# Minibinder design review: glutathione peroxidase

The target is a glutathione peroxidase from Mesangiospermae.

Target sequence: MHFTNWISLVFIALAVFFYYYSSPPFFGNNMAEETPKSVYDFTVKDIRGNDVNLGDYRGKVLLIVNVASKCGLTSSNYKELNVLYEKYKNQGFEILAFPCNQFAGQEPGTNKEIQEVACTTFKAEFPIFDKVEVNGKNAAPLYQFLKSQKGGYVIDAIKWNFTKFVVNREGKVVERYSPTTSPLKIEKDIQSLLASA

Starting binder: DEIYEKLEKMVKELYKFMDKVVEMSIEKLIEKMKKVINDLEKAIEKDDPEEAIKDILMLAIILLFLLDKLEEKKKEEEEQ

Computed backbone of the complex, before any changes:
Amino acid sequence: MHFTNWISLVFIALAVFFYYYSSPPFFGNNMAEETPKSVYDFTVKDIRGNDVNLGDYRGKVLLIVNVASKCGLTSSNYKELNVLYEKYKNQGFEILAFPCNQFAGQEPGTNKEIQEVACTTFKAEFPIFDKVEVNGKNAAPLYQFLKSQKGGYVIDAIKWNFTKFVVNREGKVVERYSPTTSPLKIEKDIQSLLASA
Amino acid sequence: DEIYEKLEKMVKELYKFMDKVVEMSIEKLIEKMKKVINDLEKAIEKDDPEEAIKDILMLAIILLFLLDKLEEKKKEEEEQ
Repeated sequence: MHFTNWISLVFIALAVFFYYYSSPPFFGNNMAEETPKSVYDFTVKDIRGNDVNLGDYRGKVLLIVNVASKCGLTSSNYKELNVLYEKYKNQGFEILAFPCNQFAGQEPGTNKEIQEVACTTFKAEFPIFDKVEVNGKNAAPLYQFLKSQKGGYVIDAIKWNFTKFVVNREGKVVERYSPTTSPLKIEKDIQSLLASA
Repeated sequence: DEIYEKLEKMVKELYKFMDKVVEMSIEKLIEKMKKVINDLEKAIEKDDPEEAIKDILMLAIILLFLLDKLEEKKKEEEEQ
């Protein structure tokens, strides 16, 4: 049993852990700041597979969230996201939801199944996009950008389902919220950004 | 084989643990940390490195989300 040695088991466990979080800058983010960009430089796929340039959301405050249908956080997050959306959608607020299966396989379905669950079971009226990866070499360019603009506490990798990024009316990423932060706790930041003309 | 099966089981247990931990309050995270520290002590006493590694990874997971919640609490206090 080659791997019964304590040191070998520690390295294997760390390798598995980092594999699932894919290249996290564990010791901080020291990247040189690039020429300023905004979320409007990115094109994503909607849930039907059509290209959507995020410049279509210019002037709106955006909440960008990676979602999953089969997570313990799913019901509470969708409920609170719906509250925020209903309250602020007519004031220039938009929620952009990106399904992601990288966290315990909790979004395994097709786009059709994901949309049906989100709309029928969880009553979401905000846009739901094509399933993406958020970590690793195949992470969506939008998520590579989001992470480069706002790293996480300790590590920059997306930690779990329902990580939130807040984008101001100019397309600049201004804040990132851990999965542990419920959507309603973000409301004051949303109000402040909406009030900024 | 046996090594692959043990690794797969550990990964599944860690994911299940993460799913619970992300919902916990600061008080419950501290309580869980104490329990996992106790389990680690027992694993070391039994010379059970597989359990000890799992317990260390569980502690890392708890700390990752506890630090997030403490930072969130600090921000809320500064807004008042």

All structures and effects described here are computed predictions, not measurements.

## Trial 1: Tyr15→His and Asp19→Gly

According to the prediction, Tyr15→His with Asp19→Gly makes the binder no better or worse at holding the target. In binder helix 1, Tyr15 rests against target Ala104 and Trp160, and Asp19 hydrogen-bonds to the backbone of target Gly72. Both replacements only graze the target, though a new contact between binder Leu57 and target Phe17 may compensate. The starting design remains the template, the best design so far, on which the next trial builds.

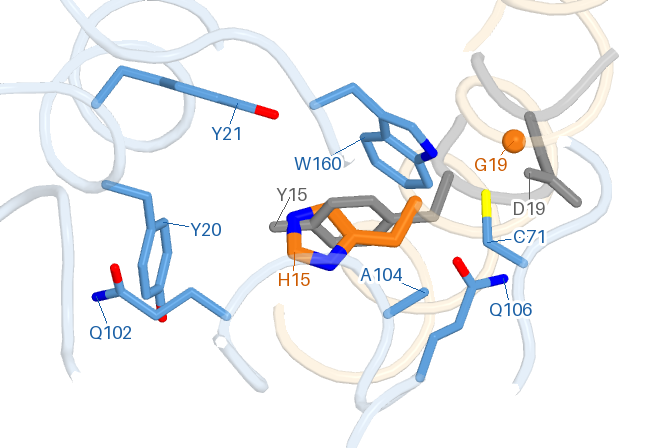
Tyr15→His and Asp19→Gly near target Gln102, Ala104 and Trp160, with old side chains gray, new ones orange and target residues blue. These views use one predicted model apiece and draw its polar contacts as dashes; some don't hold up in repeat predictions, and the text doesn't count them.

## Trial 2: Leu57→Met

Relative to the template, Leu57→Met is likely neutral for predicted binding. In binder helix 3, leucine just brushes target Ala13, whereas the longer methionine lies against Ala13, Leu14 and Phe17. The extra nonpolar contact brings no evident gain, and the template keeps leucine.

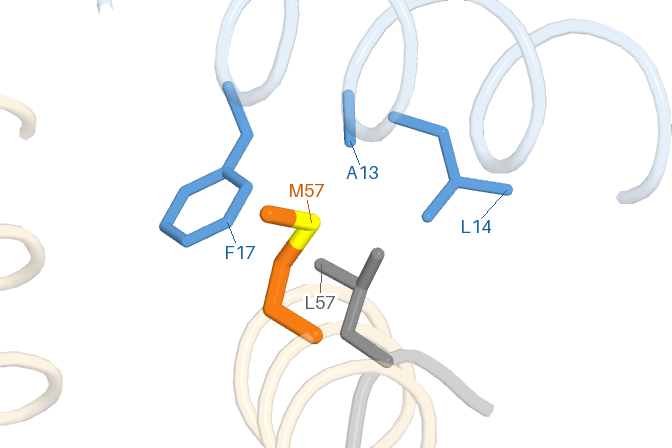
Leu57→Met beside target Ala13, Leu14 and Phe17.

## Trial 3: Asp19→Pro and Glu23→Asp

Modelled with the target, the variant carrying Asp19→Pro and Glu23→Asp seems a far weaker binder. In the template, Asp19 bonds to target Gly72, and Glu23 lies against target Gly72 and Leu73. The variant cannot be placed reliably, so its contacts are unknown. Proline may distort helix 1, but its effect is not separated from the shortening at position 23.

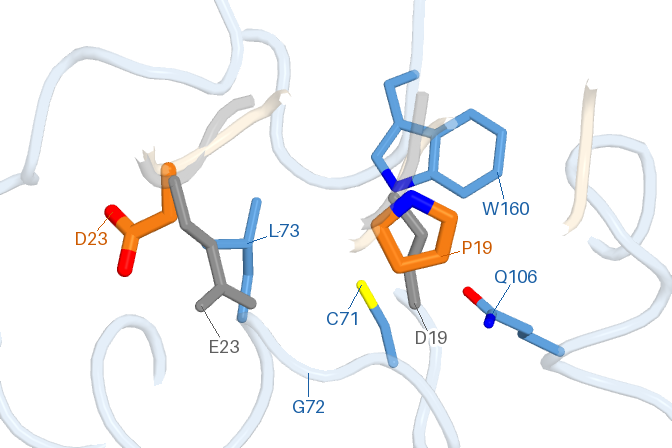
Asp19→Pro and Glu23→Asp with target Gly72, Leu73 and Gln106.

## Trial 4: Leu7→Glu and Val22→Phe

Set against the template, Leu7→Glu with Val22→Phe gives greatly inferior predicted binding. Both original helix 1 residues make nonpolar contacts: Leu7 with target Ile12, and Val22 with target Leu73, Trp160 and Pro179. No dependable binding geometry emerges for the variant. A charge beside isoleucine, an oversized ring in valine's place, or both could be responsible.

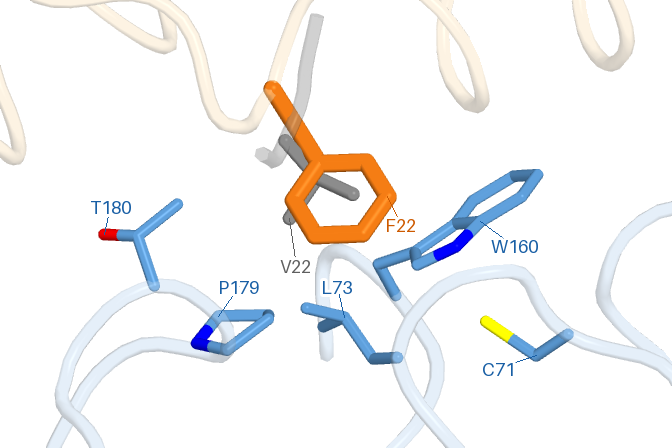
Val22→Phe with target Leu73, Trp160 and Pro179.

## Trial 5: Asp48→Pro and Phe65→Tyr

Asp48→Pro with Phe65→Tyr is predicted to make the binder worse at holding the target. Asp48, in a binder loop, hardly reaches target Trp6, while Phe65 in helix 3 rests on target Lys159 and Thr180. The variant's placement is uncertain. Proline might strain the loop, or the added hydroxyl might fit poorly.

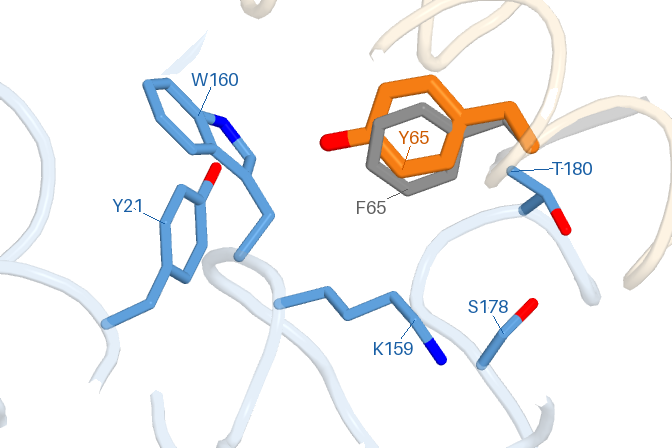
Phe65→Tyr with target Lys159, Trp160 and Thr180.

## Trial 6: Asp47→Val, Glu72→Asn and Glu79→Ile

Together, Asp47→Val, Glu72→Asn and Glu79→Ile are likely detrimental to modelled binding. The template's loop residue Asp47 grazes target Trp6. In helix 3, Glu72 touches target Thr181 and forms a salt bridge with Lys185, while binder Glu79 sits near the like-charged target Asp189. Any relief of that repulsion is apparently outweighed, but without a trustworthy model of the complex the cause stays open.

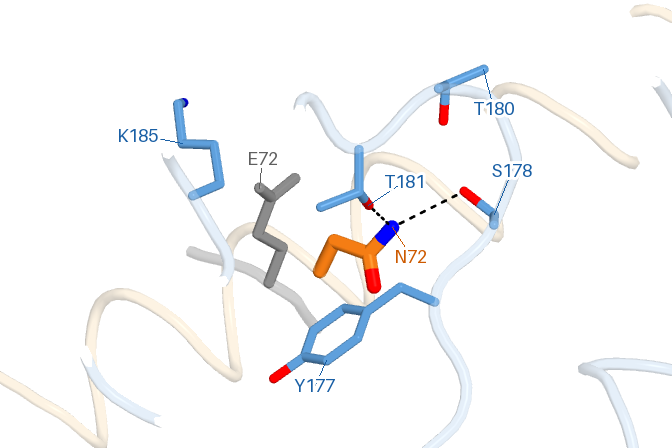
Glu72→Asn with target Thr180, Thr181 and Lys185.

## Trial 7: Ile3→Trp

The Ile3→Trp variant, modelled in complex with the target, seems no different as a binder. Neither side chain makes lasting target contact from this site early in helix 1, which may explain the tolerance. A hydrogen bond appears between binder Glu72 and target Thr180, but the starting design stays the template.

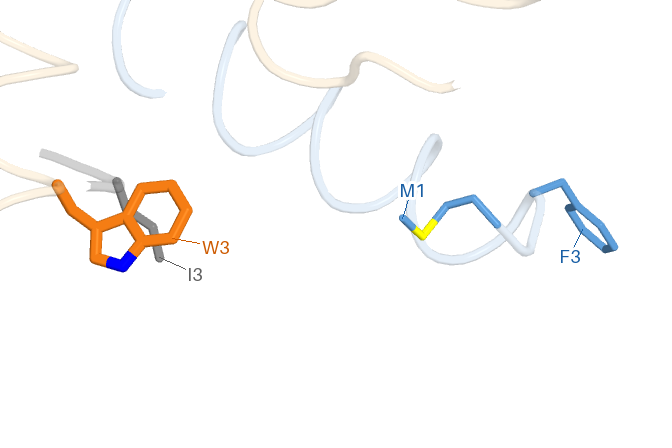
Ile3→Trp with target Met1 and Phe3.

## Trial 8: Tyr15→Leu and Met18→Ile

Compared with the template, Tyr15→Leu with Met18→Ile shows superior predicted binding. Leu15 keeps tyrosine's contacts with target Ala104 and Trp160. Ile18 stays on target Trp160 but gives up methionine's contact with Tyr21, and binder Glu72 loses its salt bridge to target Lys185. These losses do not explain the gain, though compact side chains may settle more easily around the tryptophan. Both mutations enter the template.

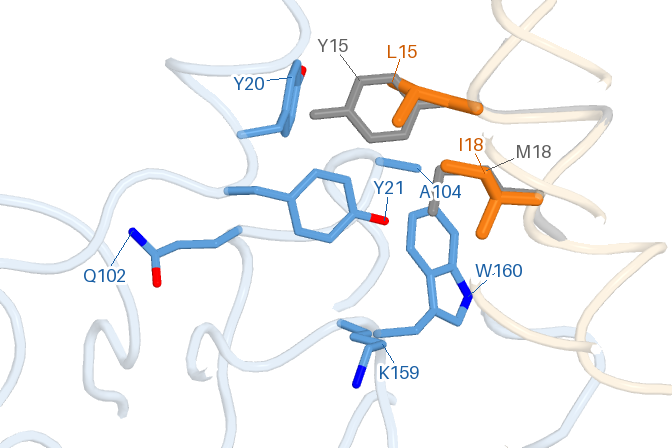
Tyr15→Leu and Met18→Ile with target Tyr21, Ala104 and Trp160.

## Trial 9: Ile53→Trp and Glu71→Val

According to the prediction, Ile53→Trp with Glu71→Val weakens the binder's hold. In helix 3, position 53 trades target Leu9 for Trp6 and Val10, while position 71 stays against target Tyr153. Binder Leu7 and Glu50 gain contacts with target Ala13 and Trp6, respectively, as binder Leu57 and Ala52 lose theirs. This reshuffling suggests that the bulky ring disturbs the seating of the target's N-terminal helix.

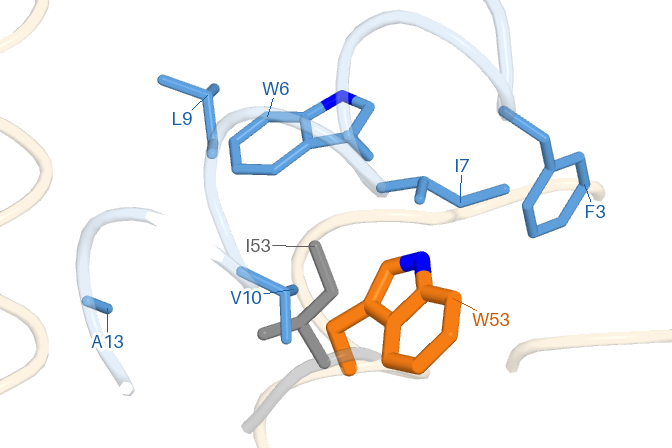
Ile53→Trp with target Trp6, Leu9 and Val10.

## Trial 10: Leu15→Arg and Asp47→Thr

Leu15→Arg with Asp47→Thr is expected to be severely detrimental to binding. The template's Leu15 sits against target Ala104 and Trp160, while its Asp47 only skims target Met1 and Trp6. The variant has no reliable placement. A long, positive side chain may not suit position 15, although the loop mutation could also contribute.

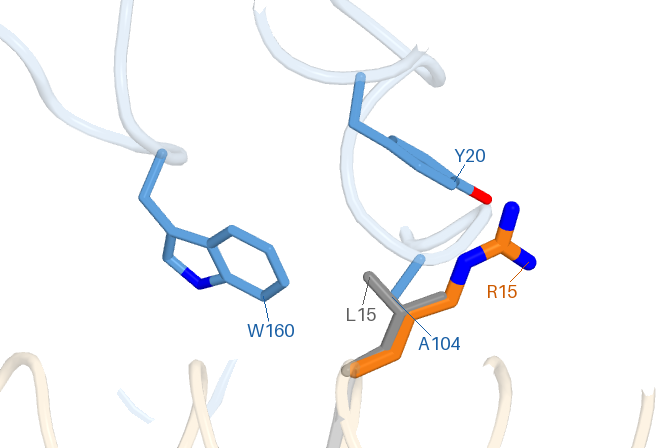
The Leu15→Arg variant laid onto the template's pose, with target Tyr20, Ala104 and Trp160.

## Trial 11: Lys75→Arg

In the modelled complex, the Lys75→Arg variant seems neither a stronger nor a weaker binder. Both residues form a salt bridge from helix 3 to Glu175 on a target strand, and arginine also touches target Tyr177. Either positive side chain appears adequate, and lysine stays.

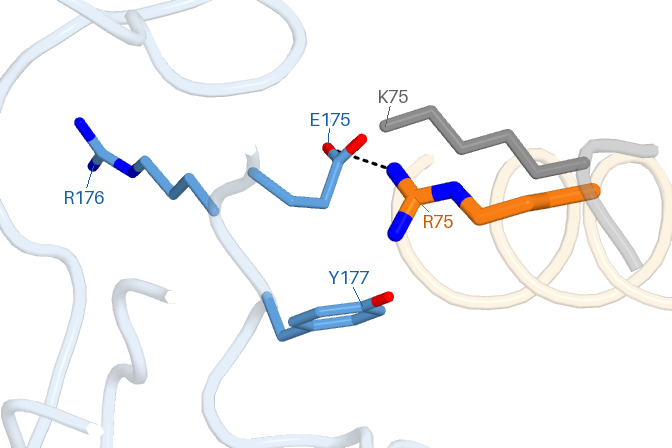
Lys75→Arg with target Glu175 and Tyr177.

## Trial 12: Glu23→Gln and Ala52→Val

Set against the template, Glu23→Gln with Ala52→Val has superior computed binding. Gln23 keeps the contacts with target Gly72 and Leu73 while shedding a charge. In helix 3, Ala52 touches target Trp6, but Val52 has no consistent partner in this model. A neutral amide may suit the uncharged target residues, yet the contacts do not show which mutation helps. Both are carried forward.

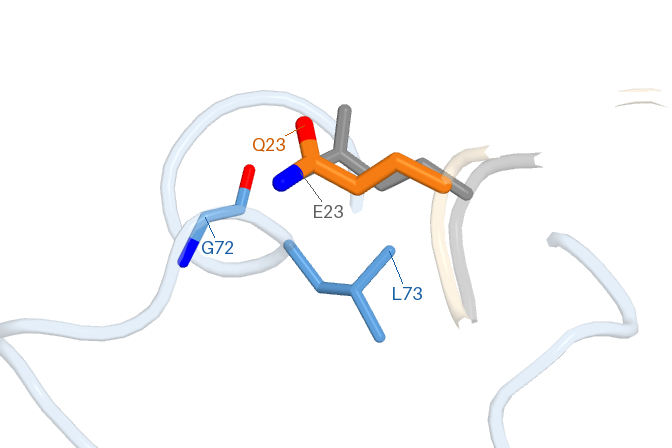
Glu23→Gln with target Gly72 and Leu73.

## Trial 13: Leu15→Glu, Ile18→Thr and Leu67→Ala

The prediction is that Leu15→Glu, Ile18→Thr and Leu67→Ala together make the binder better at holding the target. Glu15 retains contact with target Ala104 and Trp160, and adds hydrogen bonds to target Tyr20 and the Ala104 backbone. The smaller Thr18 and Ala67 still meet target Trp160 and Tyr153, respectively. Elsewhere, binder Pro49 gains target Leu9, and binder Ile53 exchanges target Val10 for Ala13. The hydrogen bonds plausibly contribute, though no mutation is isolated here. All three join the template.

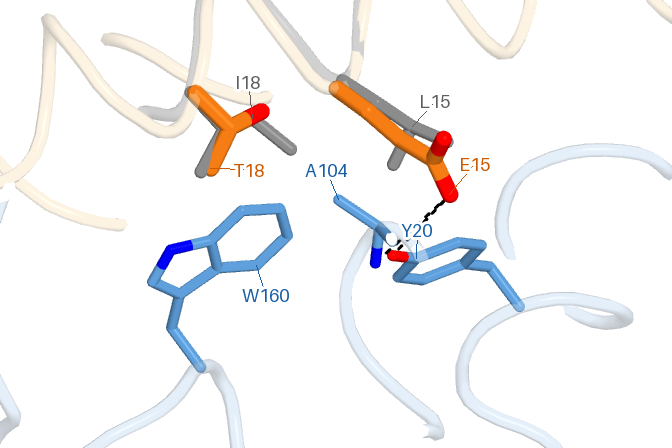
Leu15→Glu and Ile18→Thr with target Tyr20, Ala104 and Trp160.

## Trial 14: Glu15→Asp

Relative to the new template, Glu15→Asp is likely detrimental to predicted binding. Aspartate still touches target Ala104 and Trp160 but loses the hydrogen bonds, and binder Pro49 parts from target Leu9. Since the charge is unchanged, reach seems to matter: glutamate's extra methylene probably brings the carboxylate to its partners. Glu15 stays.

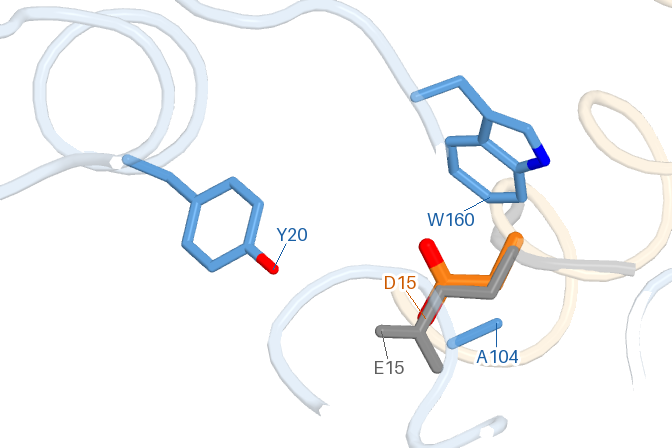
Glu15→Asp with target Tyr20, Ala104 and Trp160.

## Trial 15: Ile44→Met

The Ile44→Met variant, modelled with the target, is seemingly a stronger binder. From helix 2, isoleucine makes no persistent target contact, whereas methionine reaches target Trp6. Its flexible, sulfur-containing chain is well suited to lying against an aromatic ring, a likely reason for the gain. Binder Phe65 also picks up target Trp160. Met44 enters the template.

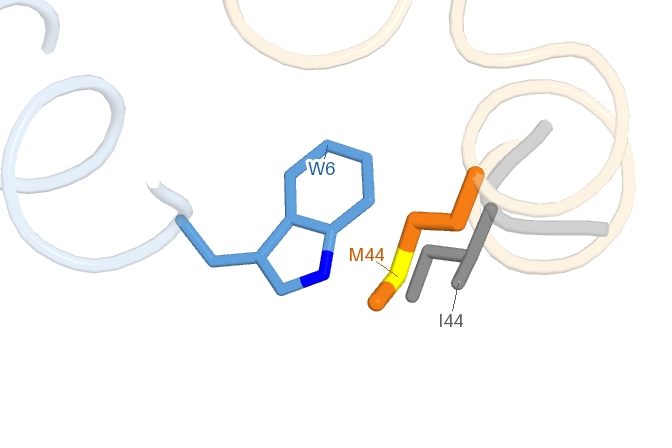
Ile44→Met with target Trp6.

## Trial 16: Leu57→Met, Ala60→Trp and Asp68→Trp

Against the template, the combination of Leu57→Met, Ala60→Trp and Asp68→Trp gives far inferior predicted binding. In helix 3, Leu57 contacts target Ala13, Val16 and Phe17, and Ala60 also meets that phenylalanine. Asp68 forms a salt bridge with target Lys159 and a hydrogen bond with Ser178. The variant's contacts cannot be assigned with confidence. Because Leu57→Met alone is neutral on the starting design, suspicion falls on the tryptophans, through crowding or the loss of aspartate's polar bonds.

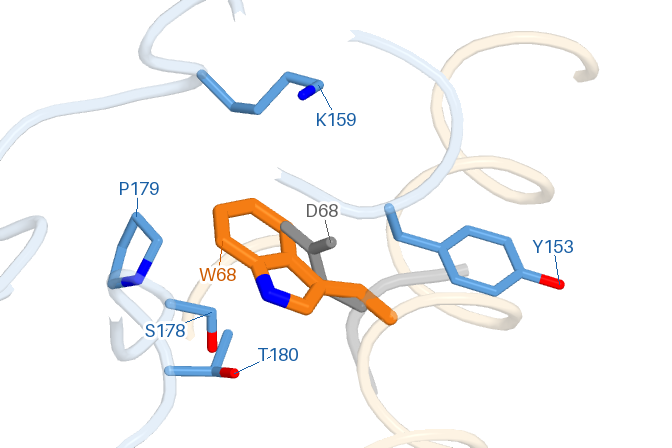
Asp68→Trp with target Tyr153, Lys159 and Ser178.

## Trial 17: Glu15→Tyr and Val52→Tyr

According to the prediction, Glu15→Tyr with Val52→Tyr makes the binder much worse at holding the target. Tyr15 touches target Tyr20, Ala104 and Trp160 without glutamate's hydrogen bonds. Val52 rests on target Trp6 and Leu9 in the current template, but Tyr52 finds no stable partner. Binder Val11, Met44 and Ile56 also lose target Tyr20, Trp6 and Val10, respectively, suggesting that one or both rings loosen the wider interface. Neither mutation is kept.

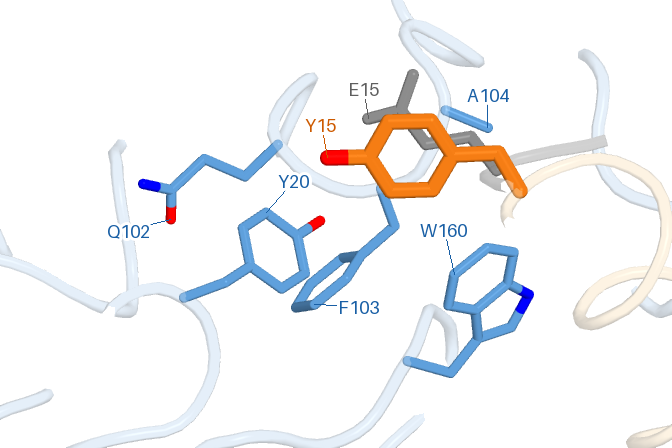
Glu15→Tyr with target Tyr20, Ala104 and Trp160.

## The resulting design

The best design overall comes from trial 15 and carries Tyr15→Glu, Met18→Thr, Glu23→Gln, Ile44→Met, Ala52→Val and Leu67→Ala. Its predicted binding is far better than the starting design's, and its interface is modelled with confidence.

Final binder: DEIYEKLEKMVKELEKFTDKVVQMSIEKLIEKMKKVINDLEKAMEKDDPEEVIKDILMLAIILLFLADKLEEKKKEEEEQ

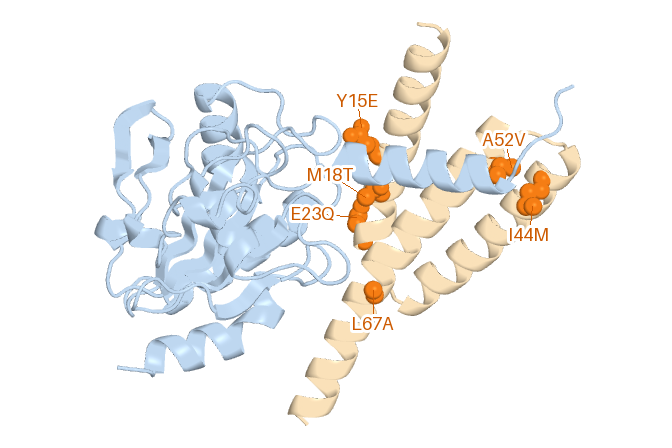
The whole final complex, with the target pale blue, the binder pale orange and side chains that differ from the start as orange spheres.

## What this target wants from a binder

Along the target's N-terminal helix, from Trp6 to Phe17, the predictions favor small to medium nonpolar side chains: binder Met44, Pro49, Val52, Ile53, Ile56, Leu57 and Ala60. Of these, only Met44 has a benefit shown in isolation. Binder Leu64 and Phe65 extend this surface toward target Ile155, Lys159 and Trp160.

On helix 1, they favor glutamate at position 15, long enough to hydrogen-bond to target Tyr20 and the Ala104 backbone. Compact Thr18 and Val22 against target Trp160, and neutral Gln23 against target Leu73, have support only from combined mutations. Binder Asp19 bonds to target Gly72 and Gln106, although glycine is tolerated there alongside His15.

Late in helix 3, the favored design pairs charges: binder Asp68 with target Lys159, Glu76 with target Lys185, and Lys75, for which arginine also serves, with target Glu175.

The predictions disfavor aspartate at binder position 15. They also count against variants with large aromatics at 22, 52, 53, 60 or 68, proline at 19, glutamate at 7 or arginine at 15, though each of these comes with other mutations, so its own cost is inferred.